Tuning a minibinder against an atypical PilZ domain protein

The target was a cyclic di-GMP receptor atypical PilZ domain-containing protein from Silvimonas, possibly just one domain of it: MSNFPDGLFFEMRLPLTWQNEPTQHPLEAQRYLEVLEAMDQHPHEEREVSQVESRLDLQLLWLARLLTPQKPSERDGLIGIEHVQWAQSEPLAVGQTGYVGLMLSASLPYLMSLPAQVEQVEADGQAHIILAKWDYPTPGLKEVFERTVFRHHREFIRRNRGADS

The starting design was a helical minibinder of 74 residues: SPRKEGYEILIELAQELTAILTANPPDAEERVKRALEKYYNILREKGLDSPIILAYYRETKSIAERVVEKKKQQ

The two are predicted to dock like this:
Amino acid sequence: MSNFPDGLFFEMRLPLTWQNEPTQHPLEAQRYLEVLEAMDQHPHEEREVSQVESRLDLQLLWLARLLTPQKPSERDGLIGIEHVQWAQSEPLAVGQTGYVGLMLSASLPYLMSLPAQVEQVEADGQAHIILAKWDYPTPGLKEVFERTVFRHHREFIRRNRGADS
Amino acid sequence: SPRKEGYEILIELAQELTAILTANPPDAEERVKRALEKYYNILREKGLDSPIILAYYRETKSIAERVVEKKKQQ
């Protein structure tokens, strides 16, 4: 935890799993992140339109629930712009490529898969601490994910600032 | 407003798709296709096919088609 390599990151307990195969096409991951961003940033000047847009987002949430009927186990993740770290019982090999599946929002329960490569594995009792590096397939996905990490980073800092006071 | 009306039509589509796919009848795929075509035509006939409305339509369609495909594999 204390040696996480990214300067911009957040800590969150969320459904997260390593996968050998992706759960969706890369353009779908970008679109998912764009929807999450839009849900956080509603324009105030069109309140009636924003209310109907929110209802649509909720309906899409209910429909999307059918794609992910069983969530992976919740794990404590350190999620940064370049790396992700979590603990699991199964080992992985350094250099192994695959995907990290993560569910960033309980209100839109969609398991997003991002490609990654295992950079470090450290045994901790019967668990393994996995550090993986993101392998962004496109600049567009990288940009929207970085904005997503930044938004969560601000919330993470706010919570820690409140705890320090 | 045209955007509000477009969103309301898409809510109806999403509700219909959710009902079909939750019930999972033997002809679910055909019903999904018919619902998608029906609402696309409504959006076009009313002139509500702006870029943002079509983006939501395409996302709705993609999710529904993936649910259909997933259910076929079970």

The site centred on a helical stretch of the target from Val52 to Leu67, rich in leucines and bordered by charged residues, including Glu28 and Arg31 nearby. The binder met it with its first and third helices. Every structure and binding outcome here was computed, and none was measured. Each step was compared with the working design, meaning the best one up to that point.

Step 1, Ala14Lys, was predicted to weaken binding. The binder's Ala14, in the first helix, had only grazed the target's Gln59, and the lysine variant could not be placed reliably. A long, charged side chain was probably ill suited to a spot so near the target's leucines.

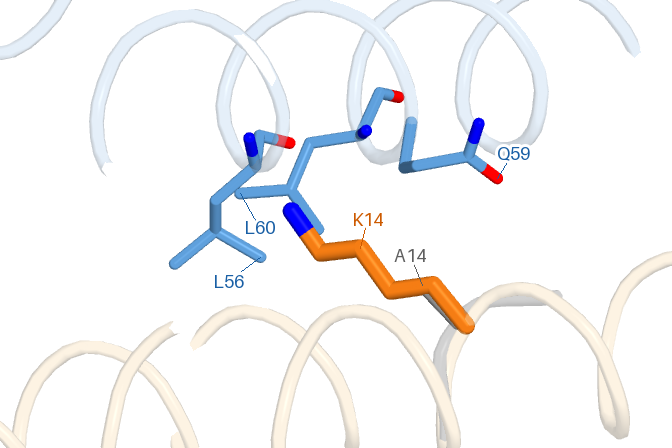
Ala14Lys overlaid on the earlier pose near the target's Leu56, Gln59 and Leu60, with the old side chain gray, the new one orange and target residues blue. Each close-up shows one of several predicted models, with close polar atoms joined by dashes; the discussion ignores those that don't recur across predictions.

In step 2, Leu21Ile/Tyr56Phe gave a poorer predicted binder, with no dependable pose. The binder's Leu21 had lightly brushed the target's Leu63 and Leu66. Its Tyr56, in the third helix, had hydrogen bonded to the target's Glu53 and Asp57. Phenylalanine lacks the hydroxyl for those bonds, a plausible cost, although the two substitutions were not separated.

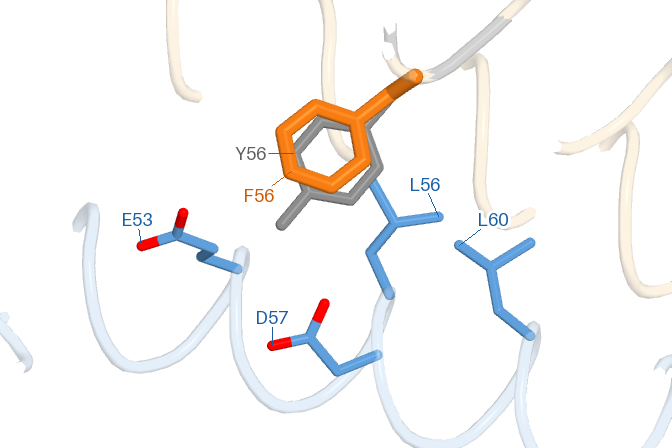
Tyr56Phe overlaid on the earlier pose, with the target's Glu53, Leu56, Asp57 and Leu60.

Step 3 tried Lys4Asp/Ala14Val, and computed binding went up. Val14 nestled against the target's Gln59, Leu60 and Leu63, suggesting that a compact hydrophobic group filled space alanine had left empty. Asp4 stayed against the target's Val52, and the binder's Glu8 gained a salt bridge to the target's Arg55, while contacts with the target's Val49 and Thr23 disappeared. Either substitution could have contributed, and both entered the working design.

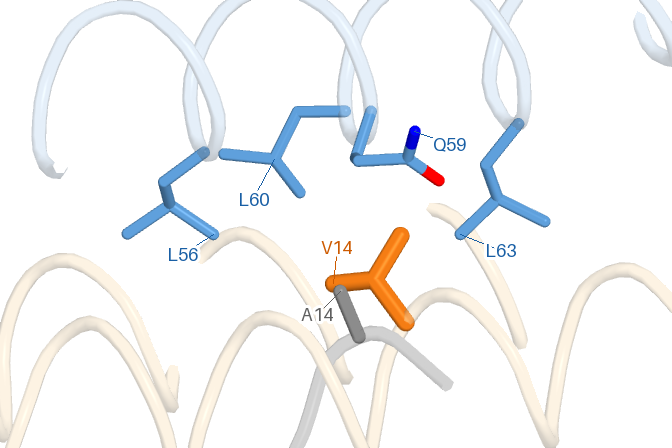
Ala14Val with the target's Leu56, Gln59, Leu60 and Leu63.

With Leu17Gln/Arg66Ile in step 4, the modelled interaction got much weaker, and the binder's position became uncertain. Leu17 had sat at the edge of the target's Leu63, while Arg66 had formed a salt bridge with the target's Glu28 and leaned on its Leu67. The pair put a polar group beside a leucine and removed a charge partner, and either may have hurt.

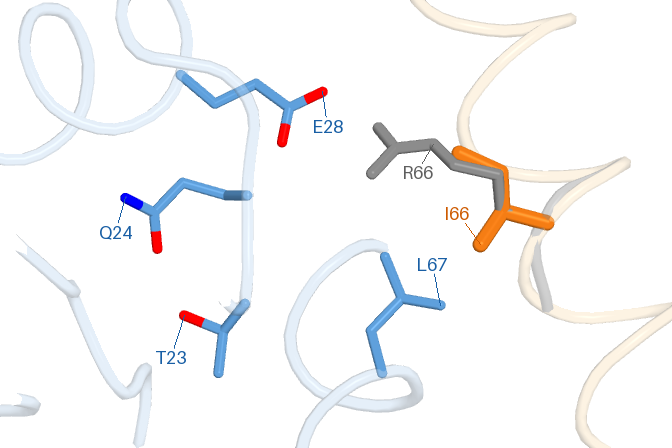
Arg66Ile overlaid on the earlier pose, with the target's Thr23, Gln24, Glu28 and Leu67.

Step 5, Thr22Phe, was predicted to be strongly deleterious. Thr22, late in the binder's first helix, had only just reached the target's Leu66. No trustworthy pose emerged with phenylalanine, perhaps because this margin of the interface could not accommodate a larger hydrophobic group.

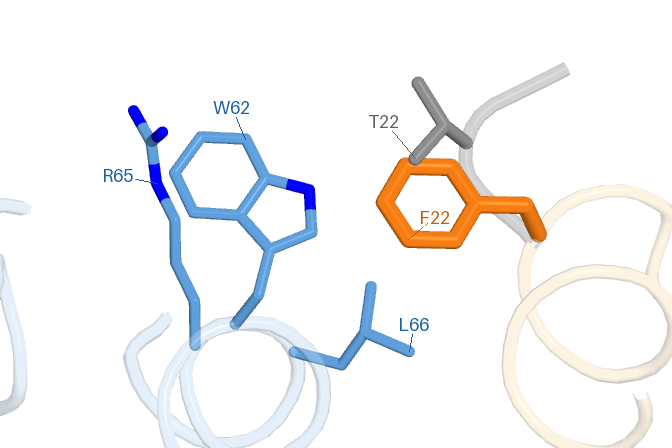
Thr22Phe with the target's Trp62, Arg65 and Leu66.

Glu59Val, in step 6, lowered computed binding. The binder's Glu59, in the third helix, had formed a salt bridge with the target's Arg31, despite lying near the like-charged Glu28. Valine touched the target's Tyr32 instead, and the binder's Ser62 found a hydrogen bond to the target's Glu28. These apparently did not repay the lost charge pair.

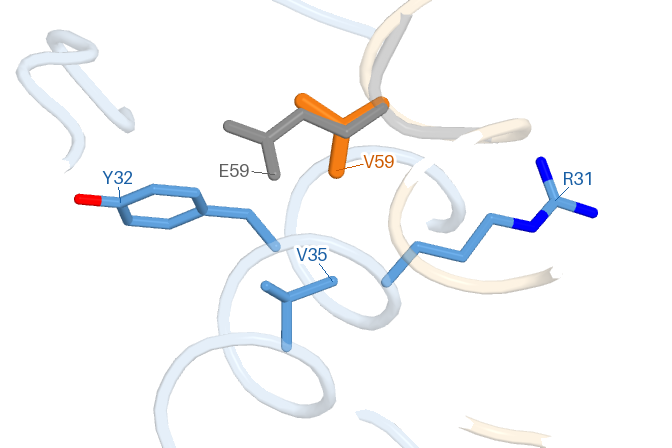
Glu59Val with the old binder overlaid on the new pose, beside the target's Arg31, Tyr32 and Val35.

Step 7 combined Thr18Leu/Lys70Phe and produced a far poorer predicted binder. Thr18 had skimmed the target's Trp62, Leu63 and Arg65, and Lys70 had rested on the target's Leu67 and Pro69. Both positions became bulkier and more hydrophobic, but with no reliable pose, this step alone could not show which mattered.

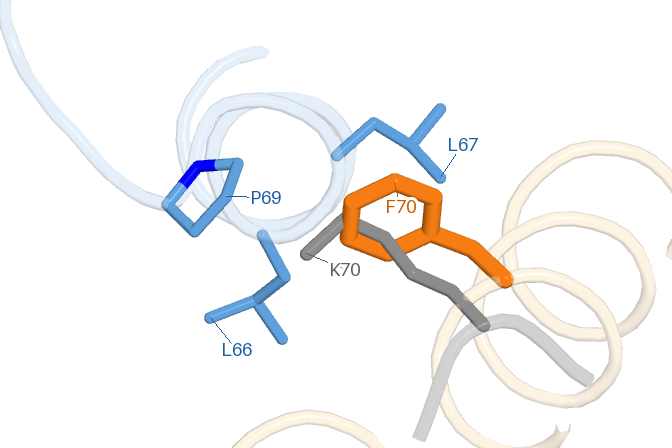
Lys70Phe with the target's Leu66, Leu67 and Pro69.

In step 8, Tyr56Lys was predicted to strengthen binding. Tyrosine's hydrogen bonds to the target's Glu53 and Asp57 became salt bridges, and the lysine's carbon chain still lay along the target's Leu56. Pairing a positive charge with this acidic patch seemed to outweigh both the lost contact with the target's Leu60 and the nearness of its positive Arg31. Lys56 was carried forward.

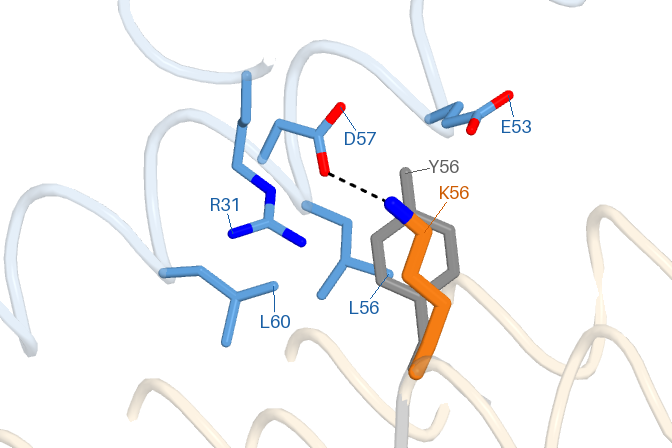
Tyr56Lys with the target's Arg31, Glu53, Leu56, Asp57 and Leu60.

The modelled interaction got weaker with Val67Tyr in step 9. Tyrosine met the same target residues as valine, Leu66 and Leu67, but the binder's Lys70 lost its hold on the target's Leu67 and Pro69, and its Ile63 left the target's Glu28. The larger ring may have nudged the third helix away.

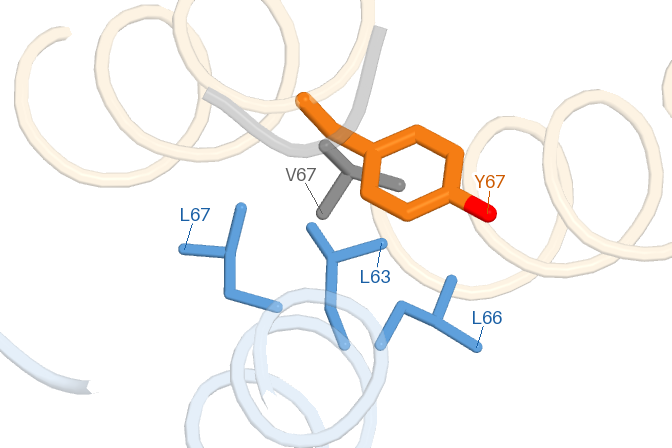
Val67Tyr with the target's Leu63, Leu66 and Leu67.

Step 10, Lys56Val, was predicted to be deleterious. Valine kept contact with the target's Leu56 but gave up the salt bridges to its Glu53 and Asp57. Together with the tyrosine and phenylalanine variants, this suggested that the position needed a polar tip able to reach those acids.

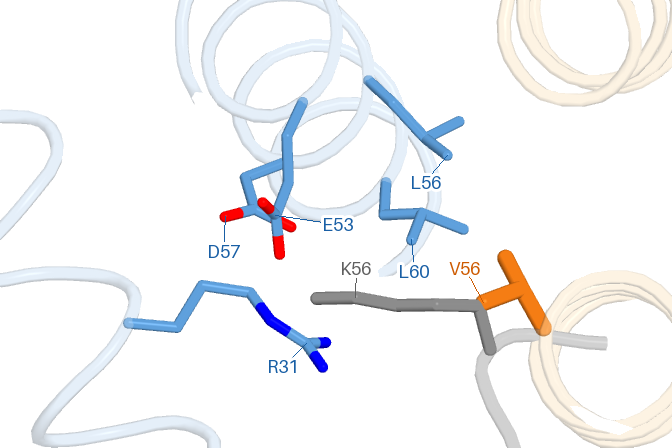
Lys56Val with the target's Arg31, Glu53, Leu56, Asp57 and Leu60.

For step 11, Thr22Ile, computed binding went down. Isoleucine made fuller contact with the target's Leu66 than threonine had, and the binder's Lys70 gained hydrogen bonds to the target's backbone. The contacts did not explain the decline, though both larger hydrophobic residues tried here had now fared worse than threonine.

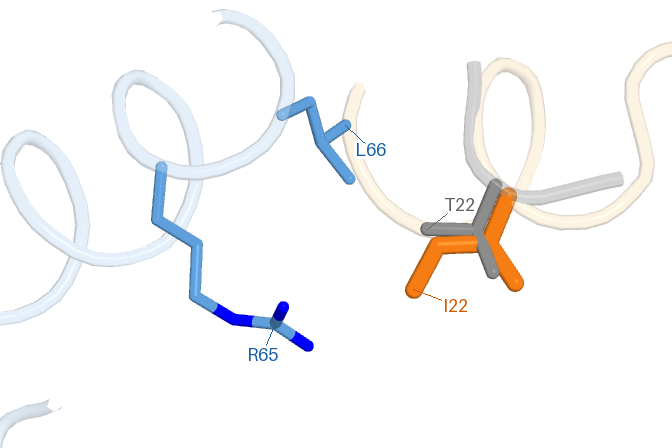
Thr22Ile with the target's Arg65 and Leu66.

Step 12, Thr18Ile/Glu59Trp, made a poorer predicted binder. Ile18 settled against the target's Trp62 and Leu63, and Trp59 reached its Tyr32, Leu108 and Tyr110. However, the salt bridge to the target's Arg31 was gone, as was the contact between the binder's Lys70 and the target's Pro69. Added hydrophobic contact did not guarantee a gain, though neither substitution could be singled out.

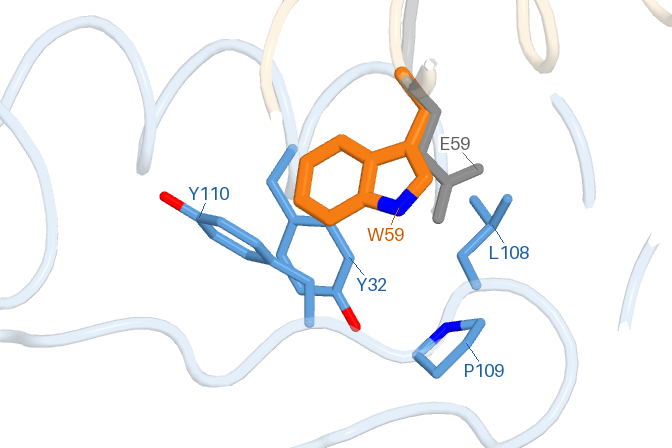
Glu59Trp with the old binder overlaid on the new pose, beside the target's Tyr32, Leu108, Pro109 and Tyr110.

In step 13, Tyr7Val/Glu59His was predicted to weaken binding. Val7 retained tyrosine's target partners, Val52, Glu53 and Leu56, with a smaller side chain. His59 touched the target's Arg31 without a salt bridge, and the binder's Lys56 lost its bridge to the target's Asp57. Every replacement of Glu59 had broken the Arg31 pairing and fared worse, although only valine was tested alone.

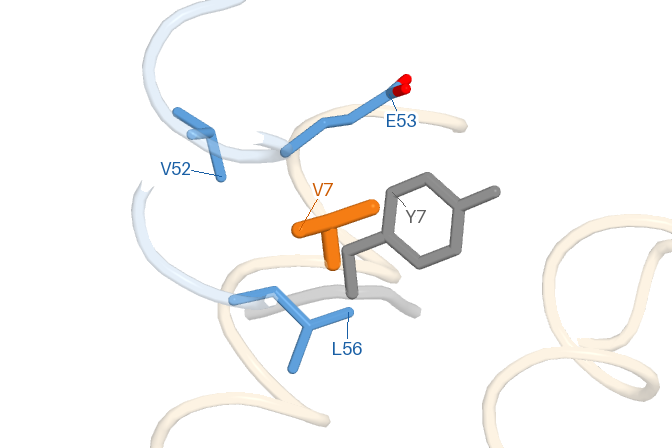
Tyr7Val with the target's Val52, Glu53 and Leu56.

Step 14 tried Lys70Phe by itself, and the modelled interaction got stronger. Phenylalanine covered the same target residues as lysine, Leu67 and Pro69, and a ring probably suited that nonpolar surface better than a flexible, charged chain. Phe70 joined the working design. This pointed to Thr18Leu as the likelier problem in step 7, though position 56 had also changed since then.

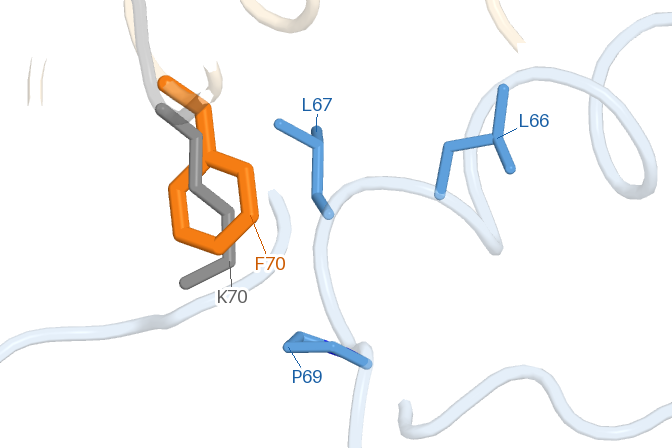
Lys70Phe with the target's Leu66, Leu67 and Pro69.

Computed binding fell steeply in step 15 with Glu8Arg/Ala64Leu, leaving no convincing pose. Glu8 had touched the target's Val52 and paired with its Arg55, so arginine presumably turned attraction into repulsion. Ala64, in the third helix, had been in faint contact with the target's Leu63, where leucine might have caused crowding. Either could account for the drop.

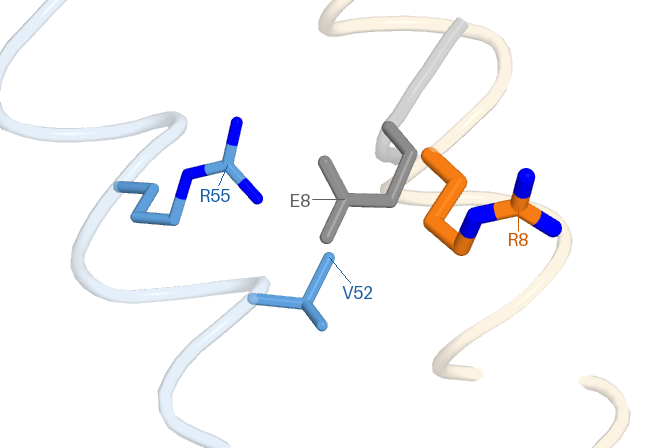
Glu8Arg with the target's Val52 and Arg55.

Step 16, Leu17Ile/Ala55Glu, was predicted to be beneficial. Ile17 sat firmly against the target's Leu63, which leucine had only grazed, and the binder's Gln15 regained contact with the target's Gln59. The binder's position 55 made no lasting target contact before or after. The fit of isoleucine was the more visible explanation, but an indirect effect of Glu55 remained possible. Both were kept.

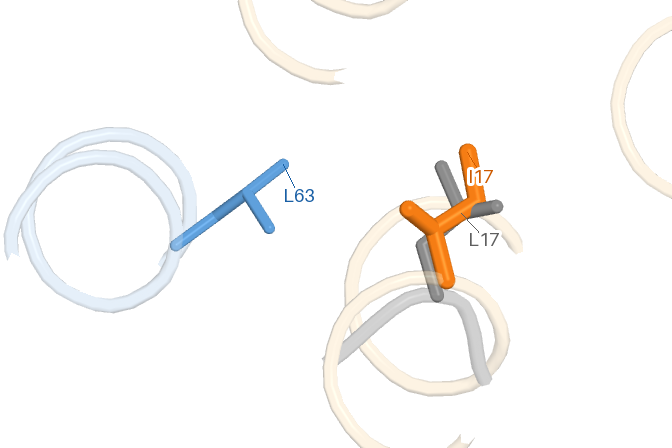
Leu17Ile with the target's Leu63.

Asp4Glu/Leu21Glu, in step 17, was predicted to weaken binding greatly. Asp4 had hydrogen bonded to the target's Ser50 and touched its Val52. The longer Glu4 instead met the target's Val49 and approached the like-charged Glu48. Glu21 stayed at the fringe of the target's Leu63 and Leu66, placing a charge beside nonpolar surface. Both changes looked unfavorable, and their shares were unknown.

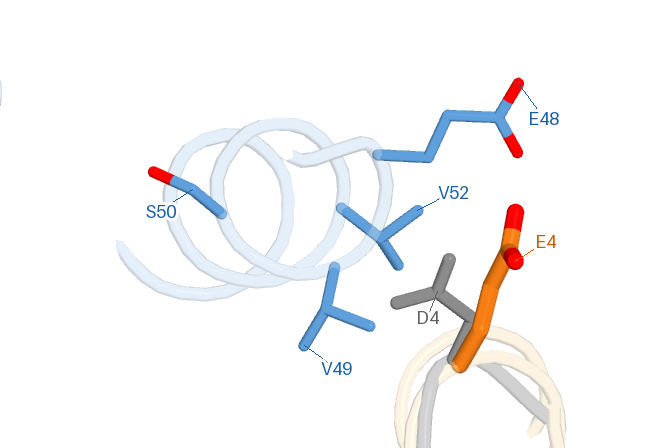
Asp4Glu with the target's Glu48, Val49, Ser50 and Val52.

Step 18, Leu21Val, was predicted to be roughly neutral. Like leucine, valine only brushed the target's Leu63 and Leu66. The binder's Val67 gained contact with the target's Leu63, while its Gln15 lost the target's Gln59. This peripheral position seemed to tolerate a smaller hydrophobic residue, but the working design kept Leu21.

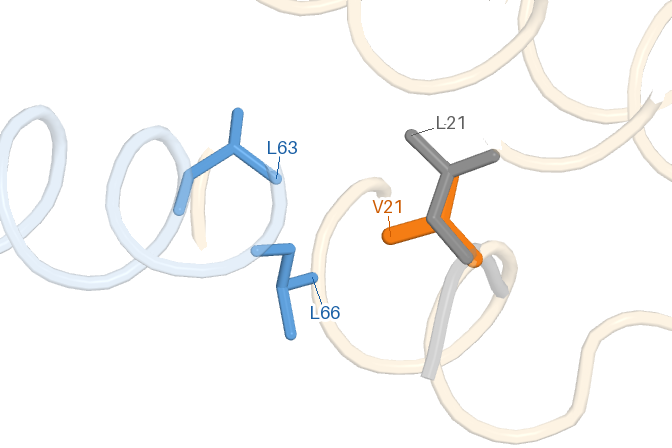
Leu21Val with the target's Leu63 and Leu66.

In step 19, Ala64Arg gave a much poorer predicted binder that could not be positioned with any certainty. Alanine had lain just within reach of the target's Leu63. Both variants that enlarged it had fared badly, suggesting little spare room, either against the target or between the binder's own helices.

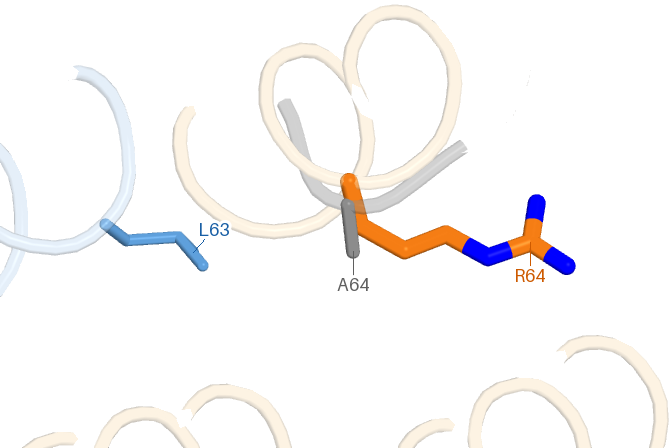
Ala64Arg with the target's Leu63.

The best design overall came from step 16 and carried Lys4Asp/Ala14Val/Leu17Ile/Ala55Glu/Tyr56Lys/Lys70Phe. It was a far better predicted binder than the start, with a confidently modelled interface.

Its sequence was: SPRDEGYEILIELVQEITAILTANPPDAEERVKRALEKYYNILREKGLDSPIILEKYRETKSIAERVVEFKKQQ

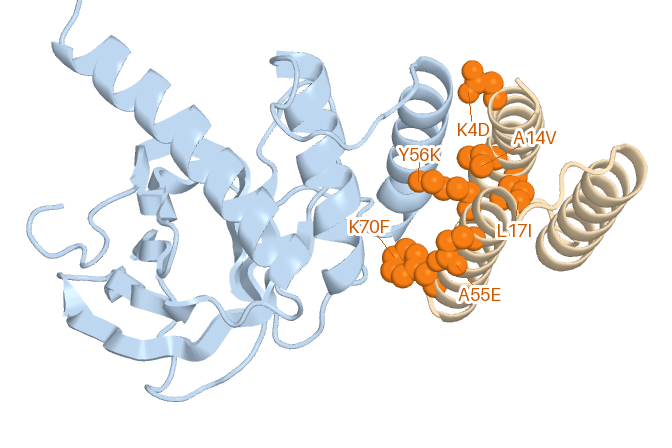
The final complex, with the target pale blue, the binder pale orange and side chains that differ from the start as orange spheres.

For this target, the predictions favored closely fitted hydrophobic side chains along the leucine-rich helix. The binder's Tyr7, Leu10 and Ile11 covered the target's Leu56, while Val14, Ile17, Thr60 and Ile63 gathered around the target's Leu60 and Leu63. At the far end, the models preferred a compact valine at binder position 67 and an aromatic ring at 70, against the target's Leu67 and Pro69.

Around that core, they favored complementary charges: the binder's Lys56 for the target's Glu53 and Asp57, Glu59 for the target's Arg31, Glu8 for the target's Arg55, and Arg66 for the target's Glu28. A short Asp4 supplied a hydrogen bond to the target's Ser50. Support was clearest at binder positions 56 and 59, which were changed on their own. The predictions argued against trading those salt bridges for hydrophobic contact, putting charge at binder position 14 or probably 21, and adding bulk at 22, 64, 67 or probably 18.